Designing a minibinder against a bacterial DDE-type integrase/transposase/recombinase

The target is a bacterial DDE-type integrase/transposase/recombinase, or possibly one domain of it. The site lies mostly on its strands and neighboring loops, and a helical binder of 66 residues meets it with its second and third helices.

Target sequence: QNLLNQKFNPDKPNQVWSTDFTYISIGYKKYVYLCAILDLYSRKCIAWKLSHHMDAKLACDTLELALNKRKIEETLLFHSDQGSQFKARELRKIIDDNTIMHSFSKPGYPYE

Starting binder: MTEEERERVAREIQEEYRRNPGSPRDRIMYGAAAKLFELSSPGMSPEEIREMARELRDQADEVLAQ

Backbone model:
């Protein structure tokens, strides 16, 4: 949070997106996972998706939904934590194919 | 008197939440909506919230059919 305010201060939409995973209990030991992508300029949730699996496919599908909803005309910074789903080869391919810069955070430390 | 009343209501709400969790579909609807609203509360218009709720119903039905 503080890291983004110090380093990423977008002044228009589609410059910095962040992503987050969460889970929702649907019964005893049963969960559904939510991936969401947020435009940090407007604080609008661009895209989100539910799945039984917290994996790279969920992250990829959500990112592709966001890319289908927005026209990216300049370099986009995609910010995530260092979860394995965000380091997967299939996500990297989408990032490279769309000229996105992938930024990773560490909890509690400023971005360097 | 009013302090005791607040504490009693708080306990009843907590107990109702624990005892009446709702169907899996309702849990998805409220859980996902709460999270999405938390993430983008100042940026979403009422129309965008309604659209989100409609899409949540569709996705909840889809994921539960799997």
């Amino acid at each position: 949070q503080n890291l983004l305010n110090q380093k990423f201060n977008p002044d228009k939409p589609n410059q910095v997106w962040s992503t987050d995973f969460t889970y929702i209990s649907i019964g005893y030991k049963k969960y559904v996972y939510l991936c969401a992508i947020l435009d940090l300029y407007s604080r609008k949730c661009i895209a989100w998706k539910l799945s039984h699996h917290m994996d790279a496919k969920l992250a990829c599908d959500t990112l592709e939904l966001a890319l289908n909803k927005r026209k990216i005309e300049e370099t986009l910074l995609f910010h995530s934590d260092q979860g394995s789903q965000f380091k997967a080869r299939e996500l990297r391919k989408i990032i490279d194919d769309n000229t996105i810069m992938h930024s990773f955070s560490k909890p509690g430390y400023p971005y360097e | 008197m009013t302090e005791e009343e607040r504490e009693r209501v708080a306990r009843e709400i907590q107990e109702e939440y624990r005892r009446n969790p709702g169907s899996p579909r309702d849990r998805i609807m409220y859980g996902a909506a709460a999270k999405l609203f938390e993430l983008s509360s100042p940026g979403m218009s009422p129309e965008e919230i309604r659209e989100m709720a409609r899409e949540l119903r569709d996705q909840a039905d889809e994921v539960l059919a799997q």

All structures and binding effects here are computed, not measured. Binder residues are given by position, while names such as W48 belong to the target.

1. The changes are G to E at position 43, Q to M at 59, V to A at 63 and Q to N at 66. Once they are adopted, the binder is predicted to bind far more loosely. No reliable pose emerges, so only the old contacts offer clues. Glutamine 59 hydrogen-bonds to the backbone of W48 and L50, which methionine's side chain cannot do, and alanine offers less surface than valine to V32 and H52.

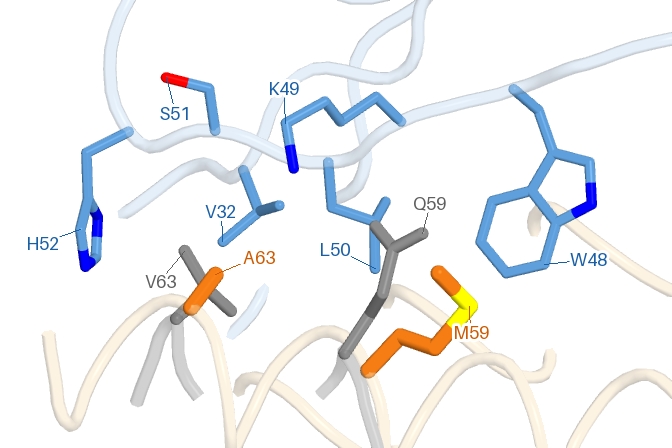
Q to M at 59 and V to A at 63, overlaid on the earlier pose near W48, L50 and H52, with old side chains gray, new ones orange and target residues blue. Dashes in these pictures mark polar contacts in a single prediction; the text follows the consensus of the predictions, so the two can differ.

2. This trial takes I to M at position 28, K to Y at 35 and E to F at 55. The modeled complex suggests looser binding than the running best. Position 28 still touches I26, V32 and L50, and 55 still lies against W48. Tyrosine 35 keeps T22 and L34 but loses lysine's salt bridge to D20, one plausible cost.

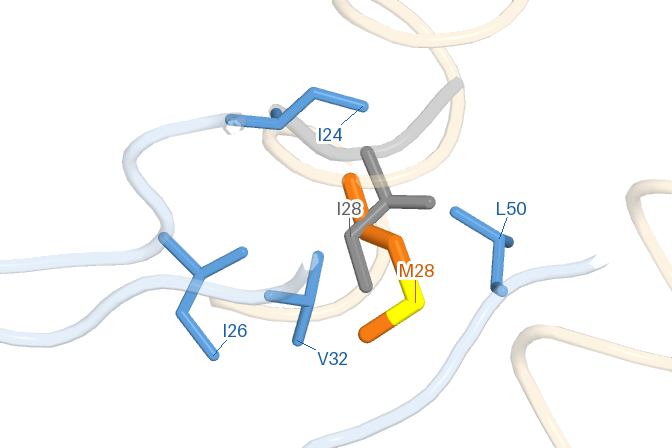
I to M at 28, beside I26, V32 and L50.

3. With I to E at position 28, A to I at 32 and Q to V at 59, predicted binding drops steeply. The binder has no dependable placement. Glutamate would bring charge into the greasy patch of I26, V32 and L50, and valine cannot supply glutamine's side-chain hydrogen bonds. Either could be responsible.

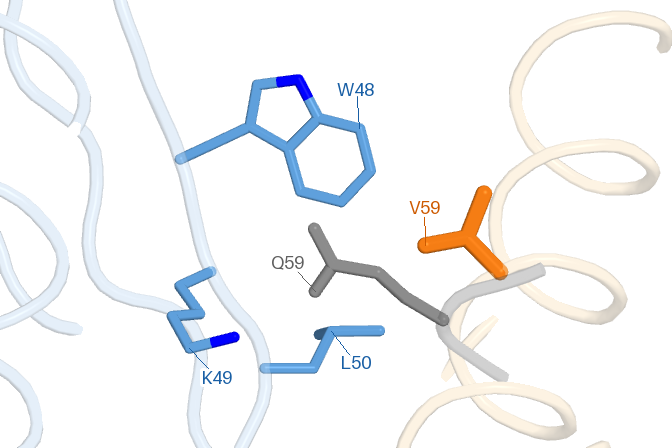
Q to V at 59, overlaid on the earlier pose near W48, K49 and L50.

4. Once A to V at position 33 and S to G at 40 are in, the binder is predicted to bind more tightly. Position 33 has no lasting target contact, and glycine only grazes K44 and C45, where serine rested. Elsewhere, glutamate 55 gains a hydrogen bond to W48 and valine 63 reaches L50, so the binder may be seated better. This becomes the running best.

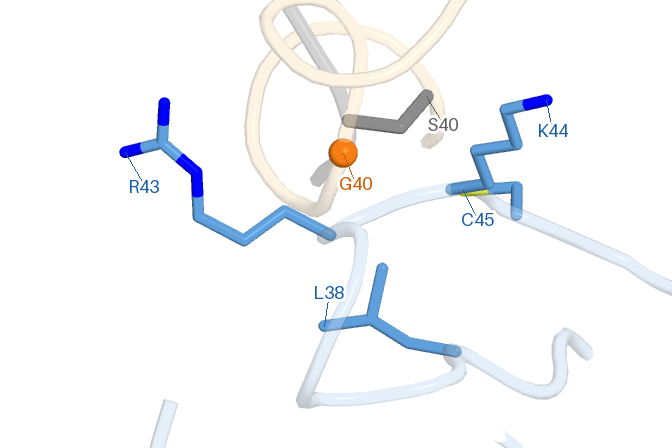
S to G at 40, near L38, K44 and C45.

5. For L to A at position 39, G to F at 40 and P to I at 42, the model suggests about the same binding. Phenylalanine spreads over A36, I37, L38 and C45, and new backbone hydrogen bonds form with C45 and R43, while leucine 36 leaves W48. The added contacts bring no clear benefit, and the running best stays.

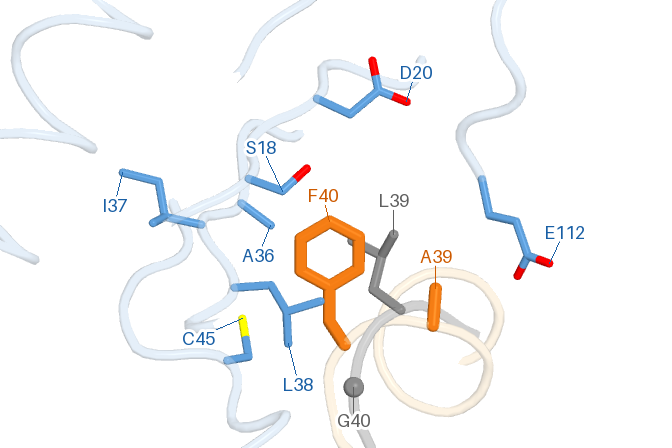
G to F at 40 and L to A at 39, near A36, L38 and C45.

6. What happens with I to A at position 28, A to R at 32 and E to A at 55 is that predicted binding falls sharply. No trustworthy pose remains. The alanines would strip away packing on I26, V32, L50 and W48, while arginine would need room for a long, charged chain near I24, L34 and L50.

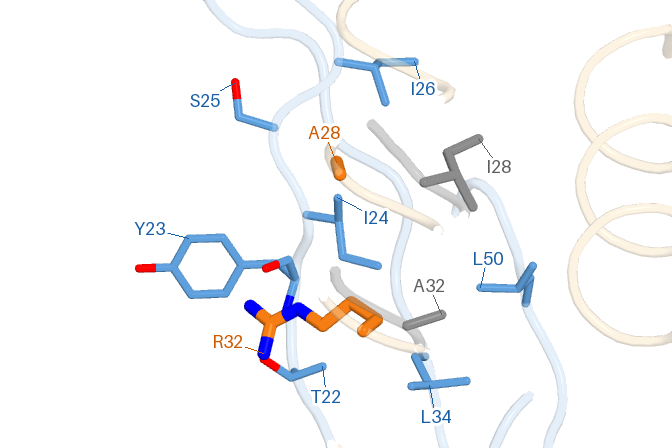
I to A at 28 and A to R at 32, overlaid on the earlier pose near I26, L34 and L50.

7. With L to N at position 39, P to Q at 42 and V to S at 63 adopted, the binder is expected to bind more loosely. The new residues at 39 and 42 only brush the target. Serine 63 adds a hydrogen bond to H52 but gives up valine's packing on V32, L50 and H52, probably a poor exchange.

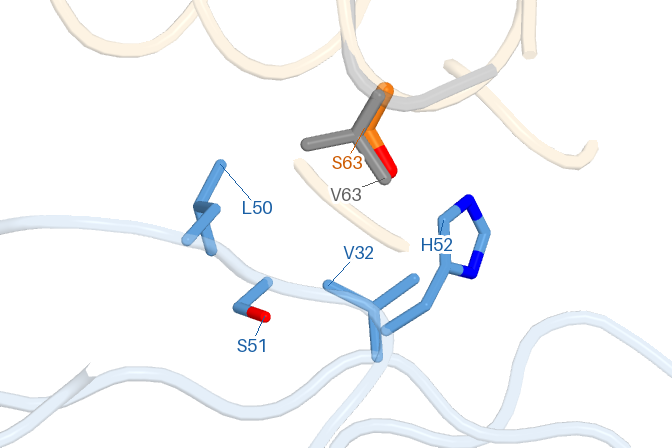
V to S at 63, near V32, L50 and H52.

8. The model suggests that Q to E at position 59 with L to F at 64 greatly loosens binding. Position 59 keeps its hydrogen bond to the L50 backbone but loses the one to W48. That fits the chemistry, since glutamine's amide can donate a hydrogen bond and charged glutamate cannot. Phenylalanine 64 finds no stable contact, and glutamate 55 also loses its bond to W48.

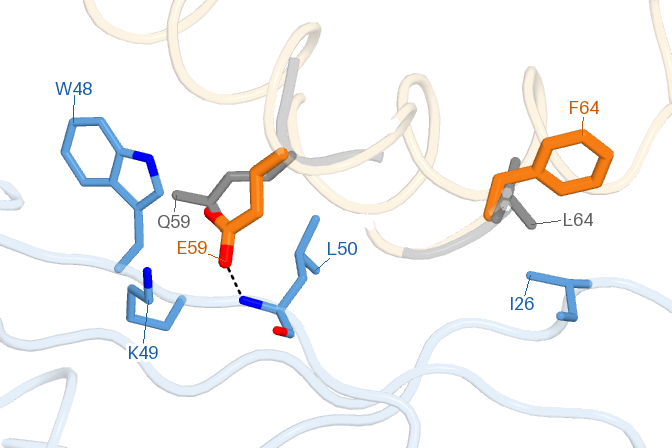
Q to E at 59 and L to F at 64, with I26, W48 and L50.

9. Next come P to L at position 21, G to E at 31, K to R at 35 and S to G at 41. Predicted binding goes up. Glutamate 31 lies against I24, which glycine hardly reached. Arginine 35 stays on T22 and bonds to the Y23 backbone, though lysine's D20 salt bridge and L34 contact go. Positions 21 and 41 make no regular contact. No single change can take the credit, and all are carried forward.

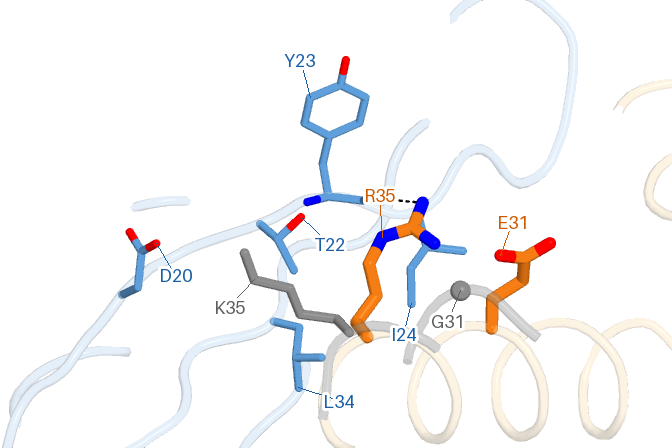
K to R at 35 and G to E at 31, near D20, T22, Y23 and I24.

10. Once S to T at position 45 and E to D at 48 are made, the binder is predicted to bind about as before. Position 45 stays off the target. The shorter aspartate loses packing on K44 but keeps the salt bridge, suggesting that either acid serves. Neither change is kept.

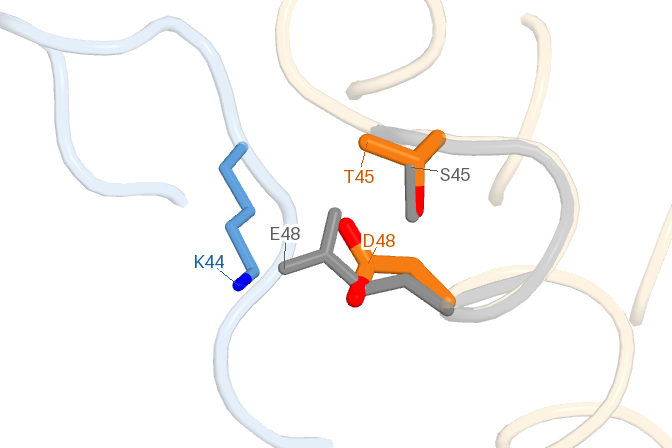
E to D at 48 and S to T at 45, with K44.

11. For R to A at position 8, Q to L at 14 and E to Y at 31, the modeled complex suggests tighter binding. Tyrosine takes over the I24 contact, isoleucine 28 regains V32, and arginine 35 swaps its Y23 bond for a D20 salt bridge. Positions 8 and 14 sit in the first helix, off the interface, so any effect of theirs is presumably indirect. This is the new running best.

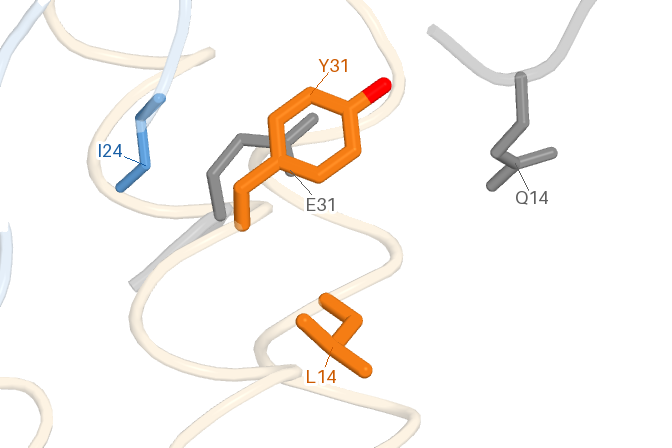
E to Y at 31 and Q to L at 14, with I24.

12. With Y to E at position 31 and E to D at 48, predicted binding stays roughly put. The I24 contact and K44 salt bridge survive, although arginine 35 turns from D20 to Y23 and position 28 loses V32 and L50. Tyrosine alone therefore seems unlikely to explain the previous gain. The running best is unchanged.

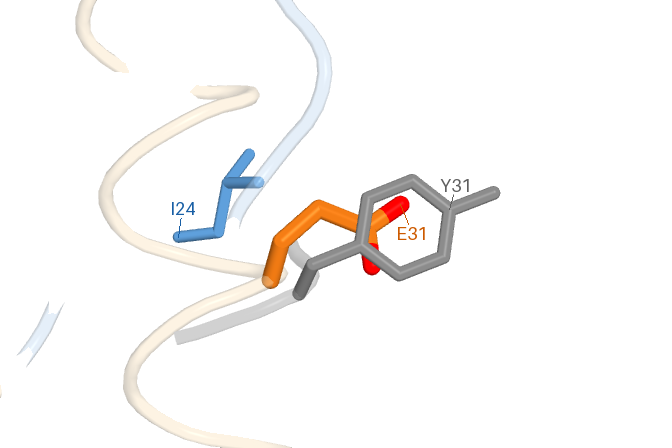
Y to E at 31, beside I24.

13. After I to V at position 28, Y to R at 31, G to E at 41 and L to Q at 64, the binder is predicted to bind more loosely. The smaller valine trades I26 for I24, and methionine 44 leaves W48. Arginine 31 keeps I24 and adds a Y23 backbone bond, while 41 and 64 have little or no contact. The contacts do not single out a cause.

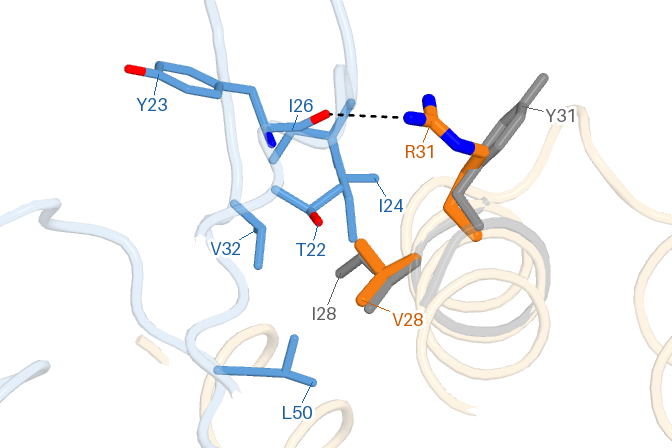
I to V at 28 and Y to R at 31, near Y23, I24 and I26.

14. The model suggests that R to K at position 35 with G to F at 40 loosens binding. Lysine keeps the packing on T22 and L34 but makes neither the D20 salt bridge nor the T22 hydrogen bond, perhaps because it lacks arginine's broad set of donors. Phenylalanine adds contact with L38, K44 and C45, while leucine 36 loses C45.

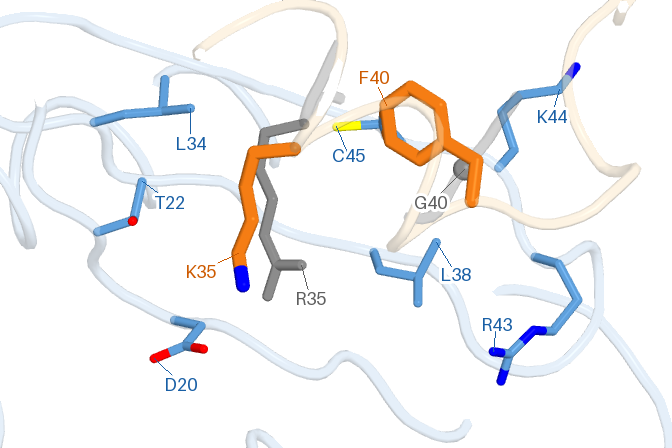
R to K at 35 and G to F at 40, near D20, T22 and C45.

15. With R to K at position 35, L to A at 39 and G to F at 40, predicted binding goes down. Alanine gives up leucine's packing on D20 and L38, and phenylalanine moves in against them, its backbone bonding to C45. Lysine again lacks arginine's polar contacts. Since the same changes at 39 and 40 were part of a roughly neutral variant in trial 5, lysine is a reasonable suspect, though the background differs.

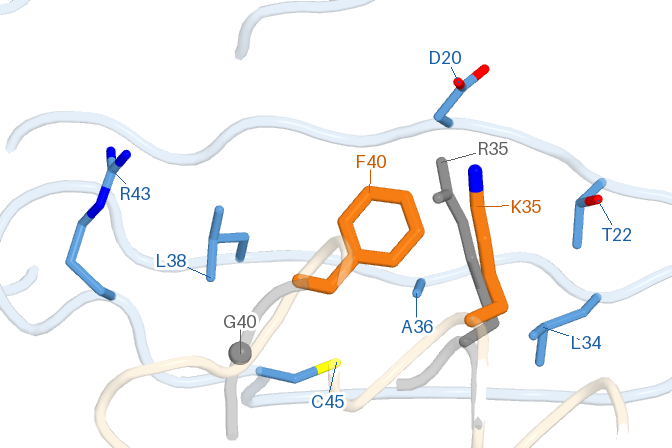
G to F at 40 and R to K at 35, near D20, L38 and C45.

16. Once Y to G at position 31 and G to A at 40 are adopted, the binder is expected to bind more loosely. Glycine leaves I24 nearly uncovered and may also destabilize the helix. Alanine settles against K44 and C45 much as the original serine did. Either change could account for the drop.

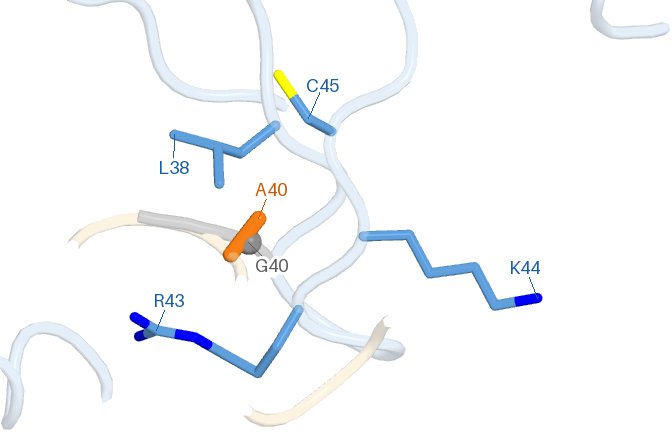
G to A at 40, near K44 and C45.

17. For E to K at position 3, Y to E at 31 and F to Y at 37, the model suggests essentially unchanged binding. Positions 3 and 37 form no persistent target contacts. Glutamate again covers I24, and arginine 35 again shifts from D20 to the Y23 backbone, so that salt bridge appears replaceable. These changes are not kept.

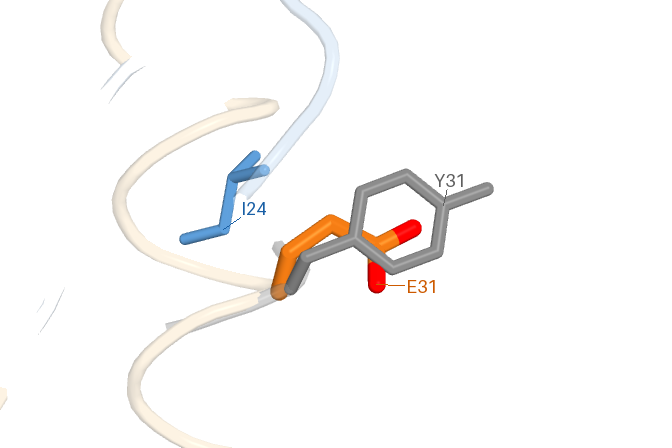
Y to E at 31, next to I24.

The best design overall comes from trial 11 and includes the changes from trials 4 and 9. It is predicted to bind far more tightly than the start, with a confidently modeled interface.

Final binder: MTEEEREAVAREILEEYRRNLGSPRDRIMYYAVARLFELGGPGMSPEEIREMARELRDQADEVLAQ

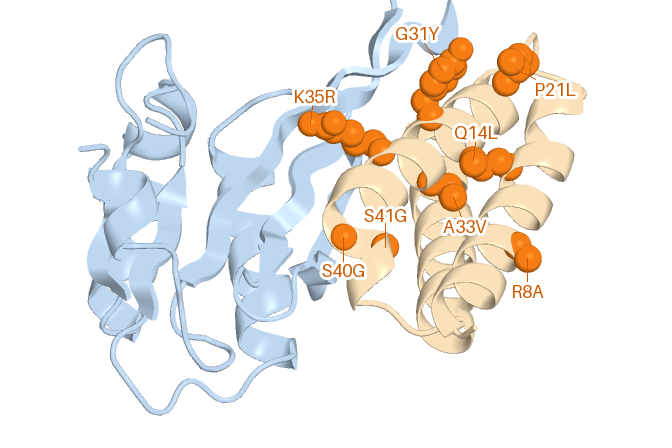
The final complex, with the target pale blue, the binder pale orange and side chains that differ from the start as orange spheres.

The predictions favor a hydrophobic core: isoleucine 28 against I26, V32 and L50, valine 63 against V32, L50 and H52, and leucines 36 and 56 with methionines 44 and 52 around W48. Around it they favor glutamine 59 bonding to the W48 and L50 backbone, glutamate 55 at W48, arginine 35 near D20, T22 and Y23, and either acid at 48 facing K44. Position 31 does well with tyrosine or glutamate covering I24, and position 40 with glycine, as larger residues there bring no clear gain.

They argue against replacing glutamine 59, shrinking or adding polarity at 28 or 63, and enlarging alanine 32. Every trial combines changes, so these single-position preferences remain inferences.